# Editing a minibinder against an ArsR-family repressor

A tyrosine, side by side with a phenylalanine, marks one end of a largely helical, leucine-rich site edged with charged residues. The target is a predicted ArsR-family transcription repressor from Mesomycoplasma, possibly just one domain of it, and the binder has 78 residues.

Target sequence: MANQKNILKILKILSSKIKLDLIAHLFYCSCNECNVNDLTKIFKISQPNISNNLIWLRRNKVIKYKILKKERFYYLDEKFKEKYGNLISLLIKENQKYFEKLLCTCKNV

Starting binder: GKISIKEFAKILRKELRKILGADDYEVRVRGFAKLAKFMEKHGLDESDFEELEKVLEEVLKEVEEAKKKKKKKKKKAA

Co-folded model of the target and the binder:
Amino acid sequence: MANQKNILKILKILSSKIKLDLIAHLFYCSCNECNVNDLTKIFKISQPNISNNLIWLRRNKVIKYKILKKERFYYLDEKFKEKYGNLISLLIKENQKYFEKLLCTCKNV
Amino acid sequence: GKISIKEFAKILRKELRKILGADDYEVRVRGFAKLAKFMEKHGLDESDFEELEKVLEEVLKEVEEAKKKKKKKKKKAA
């Protein structure tokens, strides 16, 4: 699709709690390796709901995924992060206690 | 009624200050929903989006600087 309505796209994303929560989590994810199972556990939302939102975000070039051992691991698209990262960072800082509970807890163990 | 890009940029700046300055997550989500609906209704062309993105960036910096000063002042007062 054309890039014509980037600001409208970002506003639609920011108006969706689920999409914003997903983006905020992936923004702070230190391992950059979050699959659907991890996300359903963190957000306590059904797998179909998480998957549908991930599909939308990927189609709109907000996120990408890589395949490791037959699983999809999601991360923020570099161009999206470069353009809107400051806005996302501001929103996270203003709701830090809320988003701290959504942080990736990837461990060696 | 159609709205000029200058009129819309003025509205956008005002609403973004309110949204980004708010402490309430739900207020921000609803504010962005109102802005998105407003933009869809007024059918702005593609040349207008560069100016609107500039406004977004300007307000973001403005709010970040204002919040830094506010937090710094609070620490000294406490």

All structures and outcomes here come from computation, and none from experiment. The binder starts out touching the target mainly through its second and third helices. Each candidate edits the incumbent, the best design so far, and is compared with it.

## Y25E + R28Q + L35F + E40S

What happens when four contact residues of helix 2 change together?

Result: Predicted affinity falls, and no reliable pose emerges. In the incumbent, Tyr25 lies against target Tyr98 and Phe99, Arg28 hydrogen-bonds to target Asn95, Leu35 meets target Leu11, and Glu40 pairs with target Lys12. Any of these replacements could be responsible.

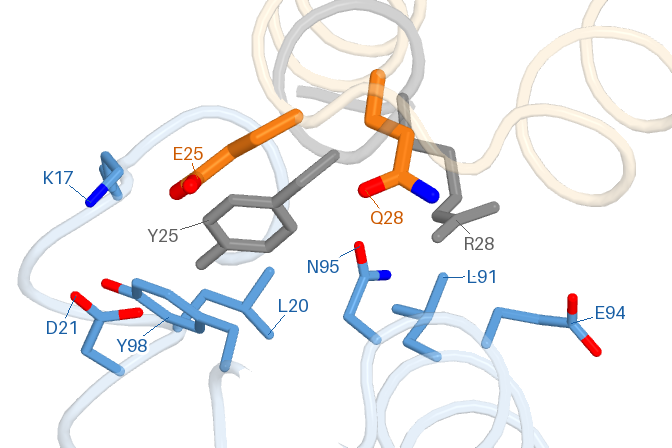
Y25E + R28Q laid onto the earlier pose near target Asp21, Asn95 and Tyr98, with old side chains gray, new ones orange and target residues blue. Only one of the repeated predictions is pictured each time, with dashes for its possible hydrogen bonds; only those that persist from model to model count as bonds in the text.

## L12R + Y25F + L35F + E46N

How does a set that removes Tyr25's hydroxyl fare?

Result: Predicted affinity is lower, with the pose unresolved. Phenylalanine cannot make Tyr25's hydrogen bond to target Asp21. However, binder Leu12 has no lasting target contact and may support the fold, so the cause could lie elsewhere.

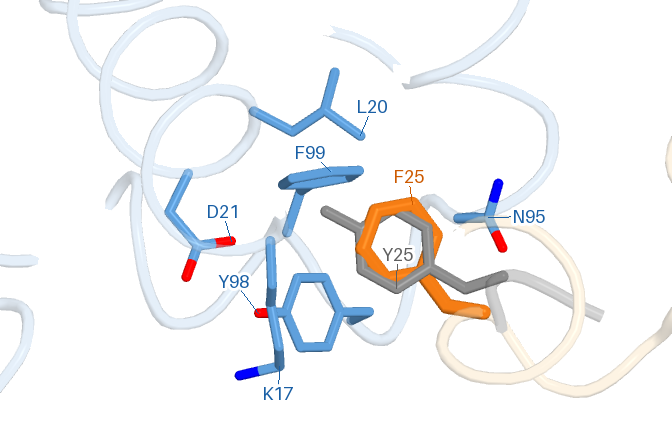
Y25F near target Asp21, Tyr98 and Phe99.

## E40R

What does reversing one charge do?

Result: The edit is predicted to destabilize the complex, leaving no dependable pose. Glu40 forms a salt bridge with target Lys12, which arginine would probably repel.

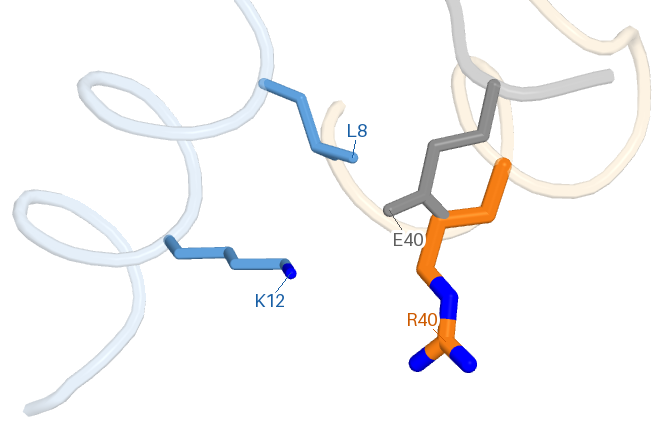
E40R beside target Leu8 and Lys12.

## V29R

How does a long, basic side chain compare with valine in helix 2?

Result: Predicted affinity rises sharply. Valine only rests against target Ser15, whereas arginine also hydrogen-bonds to its backbone and reaches target Lys17. Length and a hydrogen-bond donor seem to suit this polar spot, although Tyr25 loses its bond to target Asp21. This becomes the incumbent.

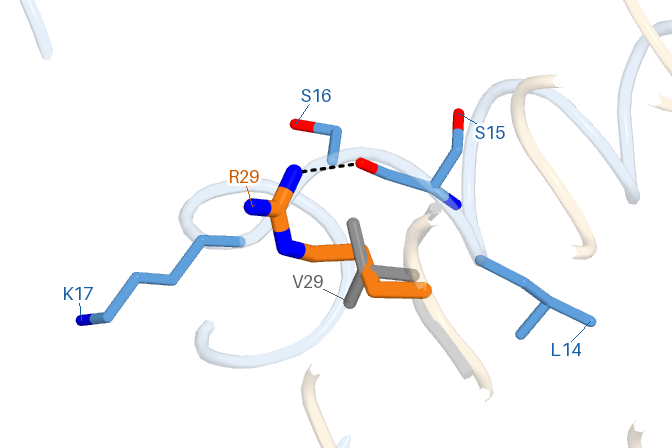
V29R near target Ser15 and Lys17.

## E40D + L60I

What follows from two conservative swaps?

Result: Predicted affinity falls. Asp40 keeps the salt bridge to target Lys12, and Ile60 still meets target Leu87. Elsewhere, Arg28 loses its bond to target Asn95 and Phe32 leaves target Leu91, hinting at a small shift in fit.

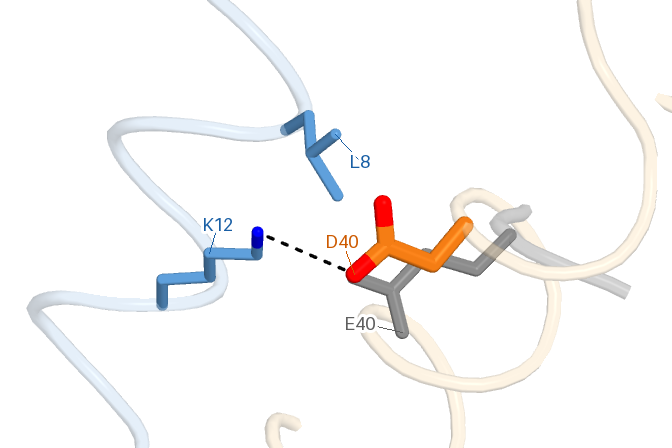
E40D beside target Leu8 and Lys12.

## A9K + E46D + E57L + L60V

What comes of editing mostly helix 3?

Result: The set is predicted to stabilize the complex. Leu57 packs against target Tyr84, where glutamate made no lasting contact, plausibly a better match for the ring. Val60 touches target Asn86 as well as Leu87, Asp46 reaches target Gln4, and Lys9 stays off the interface. Binder Glu53 gains a hydrogen bond to target Tyr84, and Tyr25 recovers its bond to target Asp21. All four edits carry forward, with their shares of the gain unknown.

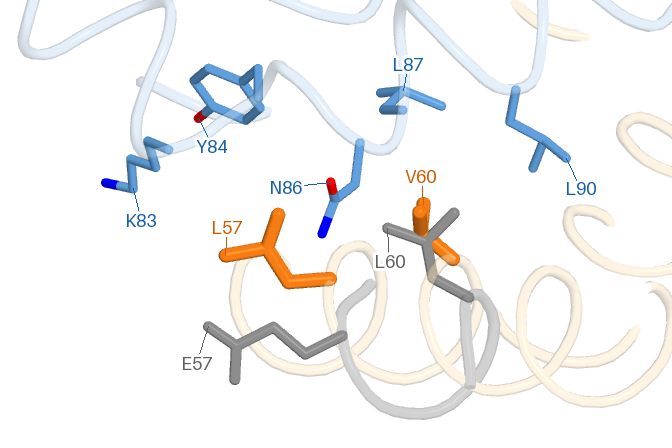
L60V + E57L near target Tyr84, Asn86 and Leu87.

## L35V + A36Y + M39Y + E64Y

How does the interface respond to three new tyrosines and a valine?

Result: Predicted affinity is much lower. Tyr36 and Tyr64 add packing, but Tyr39 only grazes target Leu8, where flexible Met39 covered target Ile7, Leu8 and Leu11. Binder hydrogen bonds to target Asn95 also vanish. The added bulk may unseat the helices.

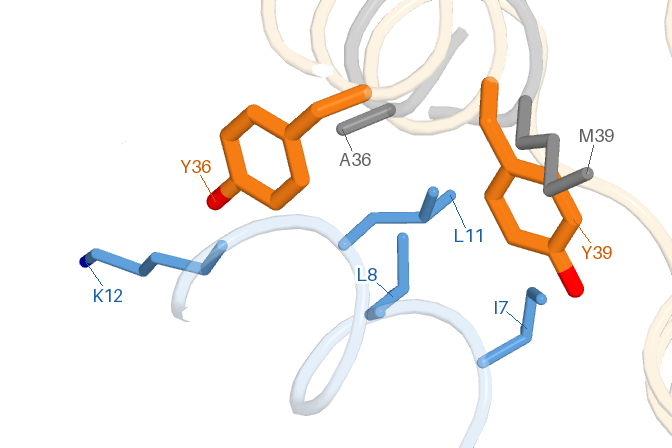
A36Y + M39Y near target Ile7, Leu8, Leu11 and Lys12.

## D23S + A36H

What if a loop loses a charge and helix 2 gains a ring?

Result: Predicted affinity is higher. Ser23 keeps the backbone hydrogen bond to target Asn95 and removes an acid from beside target Glu94, probably easing repulsion. His36 lies against target Leu8, Leu11 and Lys12, filling space that alanine hardly reached. Either edit may help, and both join the incumbent, even though Glu40's salt bridge to target Lys12 is lost.

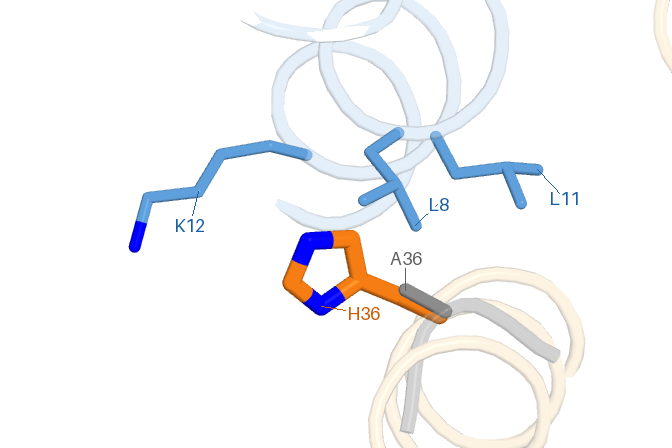
A36H beside target Leu8, Leu11 and Lys12.

## R29Y + F32A + H36Y + K67L

What happens when rings move along helix 2 and Lys67 becomes leucine?

Result: Predicted affinity drops. Unlike Phe32, Ala32 cannot reach target Leu11 or Leu91. Tyr29 lacks the bond to target Ser15's backbone, and Leu67 gives up a salt bridge with target Glu94. Tyr36 retains histidine's partners, so the other edits are likelier causes.

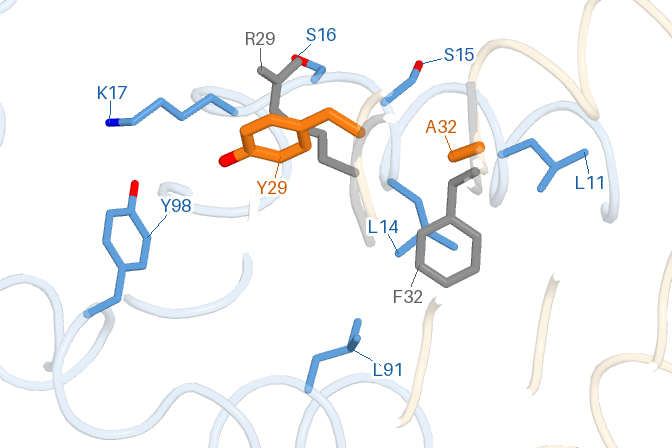
R29Y + F32A near target Leu11, Ser15, Lys17 and Leu91.

## E64Q

Does the charge at binder position 64 matter?

Result: Predicted affinity is about the same, and the incumbent stays. Both side chains rest against target Asn86, a contact that apparently needs no charge.

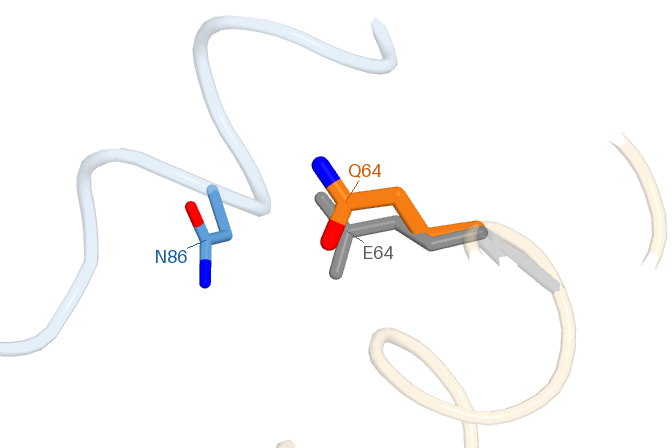
E64Q beside target Asn86.

## A22S

What does a hydroxyl do in the binder's loop?

Result: Predicted affinity barely moves. Serine, like alanine, only brushes target Glu94, and the edit is not kept.

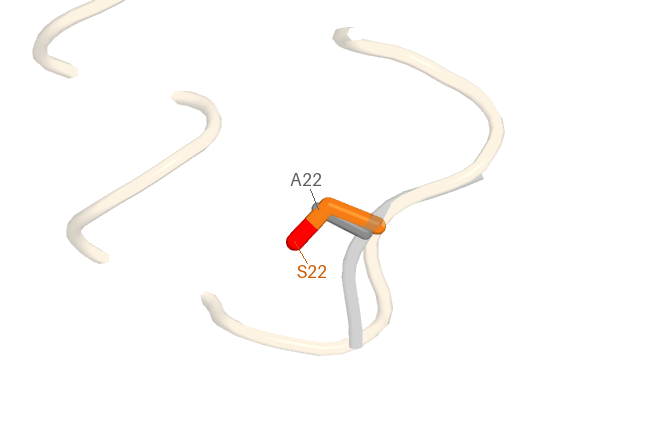
A22S, with no target residue close enough to draw.

## A22L + Y25L + R29N + E64Q

How does a set with shorter side chains at 25 and 29 compare?

Result: Predicted affinity holds roughly level, so the incumbent remains. Leu25 still meets target Tyr98 and Phe99 but loses the bond to target Asp21, and Asn29 merely touches target Ser15. Gln64 gains a hydrogen bond to target Asn86's backbone. That might compensate, though the contacts do not fully explain the tie.

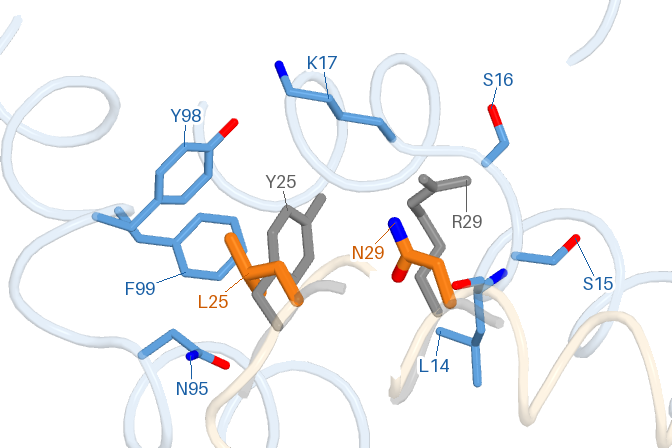
Y25L + R29N near target Ser15, Tyr98 and Phe99.

## F32W + L57I

What follows from reshaping two hydrophobic contacts?

Result: Predicted affinity falls steeply. Trp32 keeps phenylalanine's partners, but Ile57 loses leucine's packing against target Lys83 and Tyr84. Arg28 leaves target Leu91, and Ser23 loses its bond to target Asn95. The larger ring or isoleucine's branching near the backbone may disturb the fit.

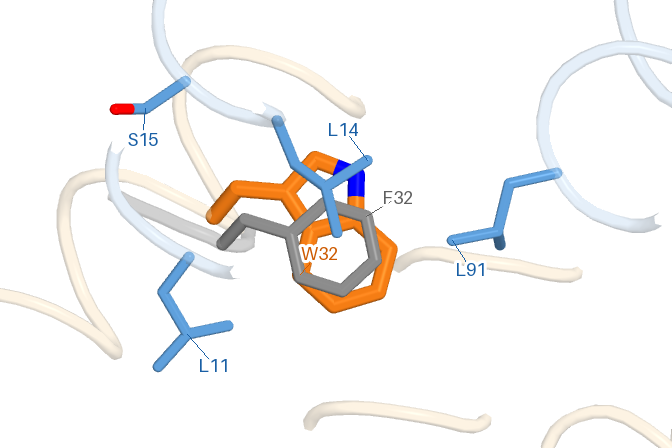
F32W among target Leu11, Leu14, Ser15 and Leu91.

## Y25S + R29Y + F32D + E64D

What if small polar residues replace the rings at 25 and 32?

Result: The set is predicted to destabilize the complex severely, and no trustworthy pose remains. Asp32 would put a charge among target Leu11, Leu14 and Leu91, while Ser25 offers little surface to the target's aromatic pair. Both are plausible costs.

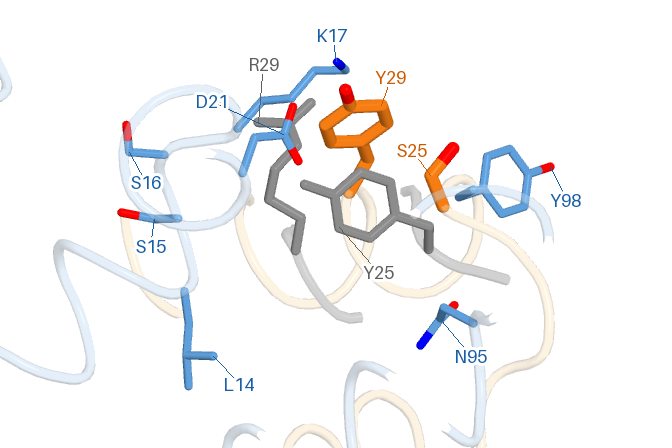
Y25S + R29Y near target Ser15, Asp21 and Tyr98.

## L20S + A22L + Y25K + E64K

How do two lysines fare alongside edits around the loop?

Result: Predicted affinity is far lower, and the binder's placement is uncertain. Lys25 would bring positive charge near target Lys17 in place of a ring. Binder Leu20 only skims the target's leucines, but serine there might weaken the fold.

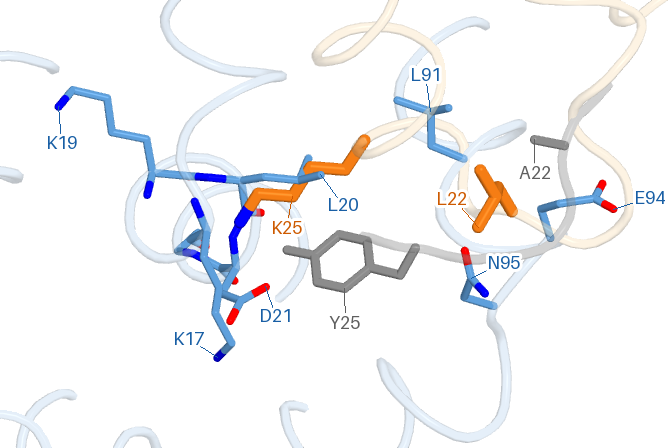
Y25K + A22L laid onto the earlier pose near target Lys17, Asp21 and Glu94.

## S23K + Y25W + R28H + L35N

What changes with tryptophan at 25 and histidine at 28?

Result: Predicted affinity declines. Trp25 keeps the target's aromatic pair but loses target Asp21. His28 still bonds to target Asn95, yet lacks arginine's bond to target Leu91's backbone. Lys23 drops the backbone bond to target Asn95, and polar Asn35 hardly meets target Leu11. These losses may add up.

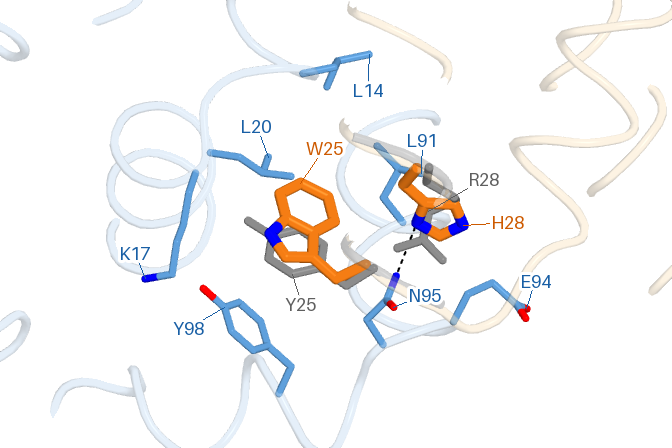
Y25W + R28H near target Leu91, Asn95 and Tyr98.

## M39I + K67S

What do shorter side chains at 39 and 67 do?

Result: Predicted affinity is essentially unchanged, and neither edit is kept. Ile39 retains only target Leu8, and Ser67 gives up packing on target Leu90 and the salt bridge to target Glu94. Those lost contacts appear dispensable here.

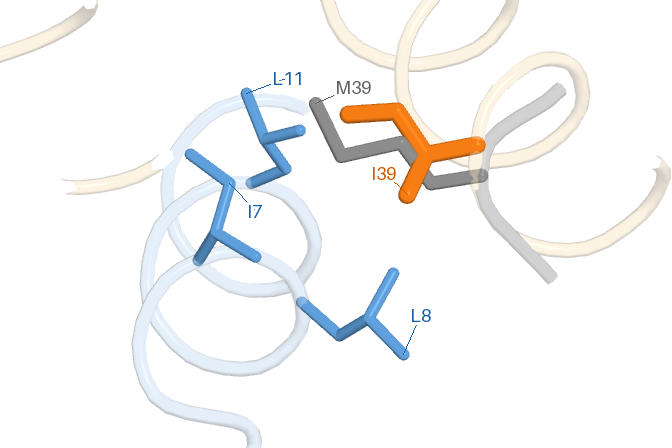
M39I near target Ile7, Leu8 and Leu11.

## R28K + R29N + A33N + L57G

How does a set replacing both interface arginines perform?

Result: Predicted affinity falls a long way. Lys28 pairs with target Glu94 but loses arginine's hydrogen bonds to target Leu91 and Asn95. Gly57 abandons target Lys83 and Tyr84 and may loosen helix 3. Asn29 still bonds to the target backbone and featured in an earlier tie, so it is a weaker suspect.

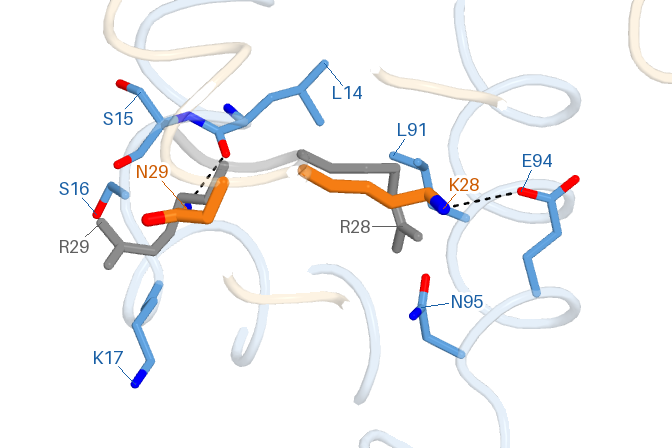
R29N + R28K near target Ser15, Leu91, Glu94 and Asn95.

## The final design

The best design carries A9K + D23S + V29R + A36H + E46D + E57L + L60V. Its predicted affinity is far higher than the starting binder's, and its interface is modelled with confidence.

Final binder: GKISIKEFKKILRKELRKILGASDYEVRRRGFAKLHKFMEKHGLDDSDFEELEKVLLEVVKEVEEAKKKKKKKKKKAA

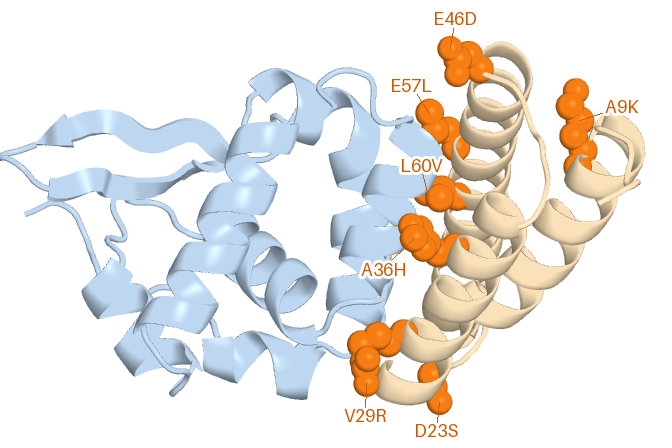
The final complex, with the target pale blue, the binder pale orange and changed side chains as orange spheres.

## What this target wants

The predictions favor a hydrophobic center with hydrogen bonds around it. Binder position 32 suits phenylalanine among the target's leucines. Position 25 suits tyrosine against target Tyr98 and Phe99, though leucine is tolerated in one combination. Arg28 links to target Leu91 and Asn95, and Arg29, reaching target Ser15's backbone, gives the only large gain traceable to one edit.

With less certainty, because the edits come in groups, the predictions favor neutral serine at 23, histidine at 36, leucine at 57 against target Tyr84, and valine at 60. Binder positions 22, 64 and 67 allow some variation.

They disfavor arginine at 40, beside target Lys12. They also disfavor sets that put charge at 25 or 32, shrink or enlarge Phe32, place tyrosine at 39, or replace Arg28 or Leu57.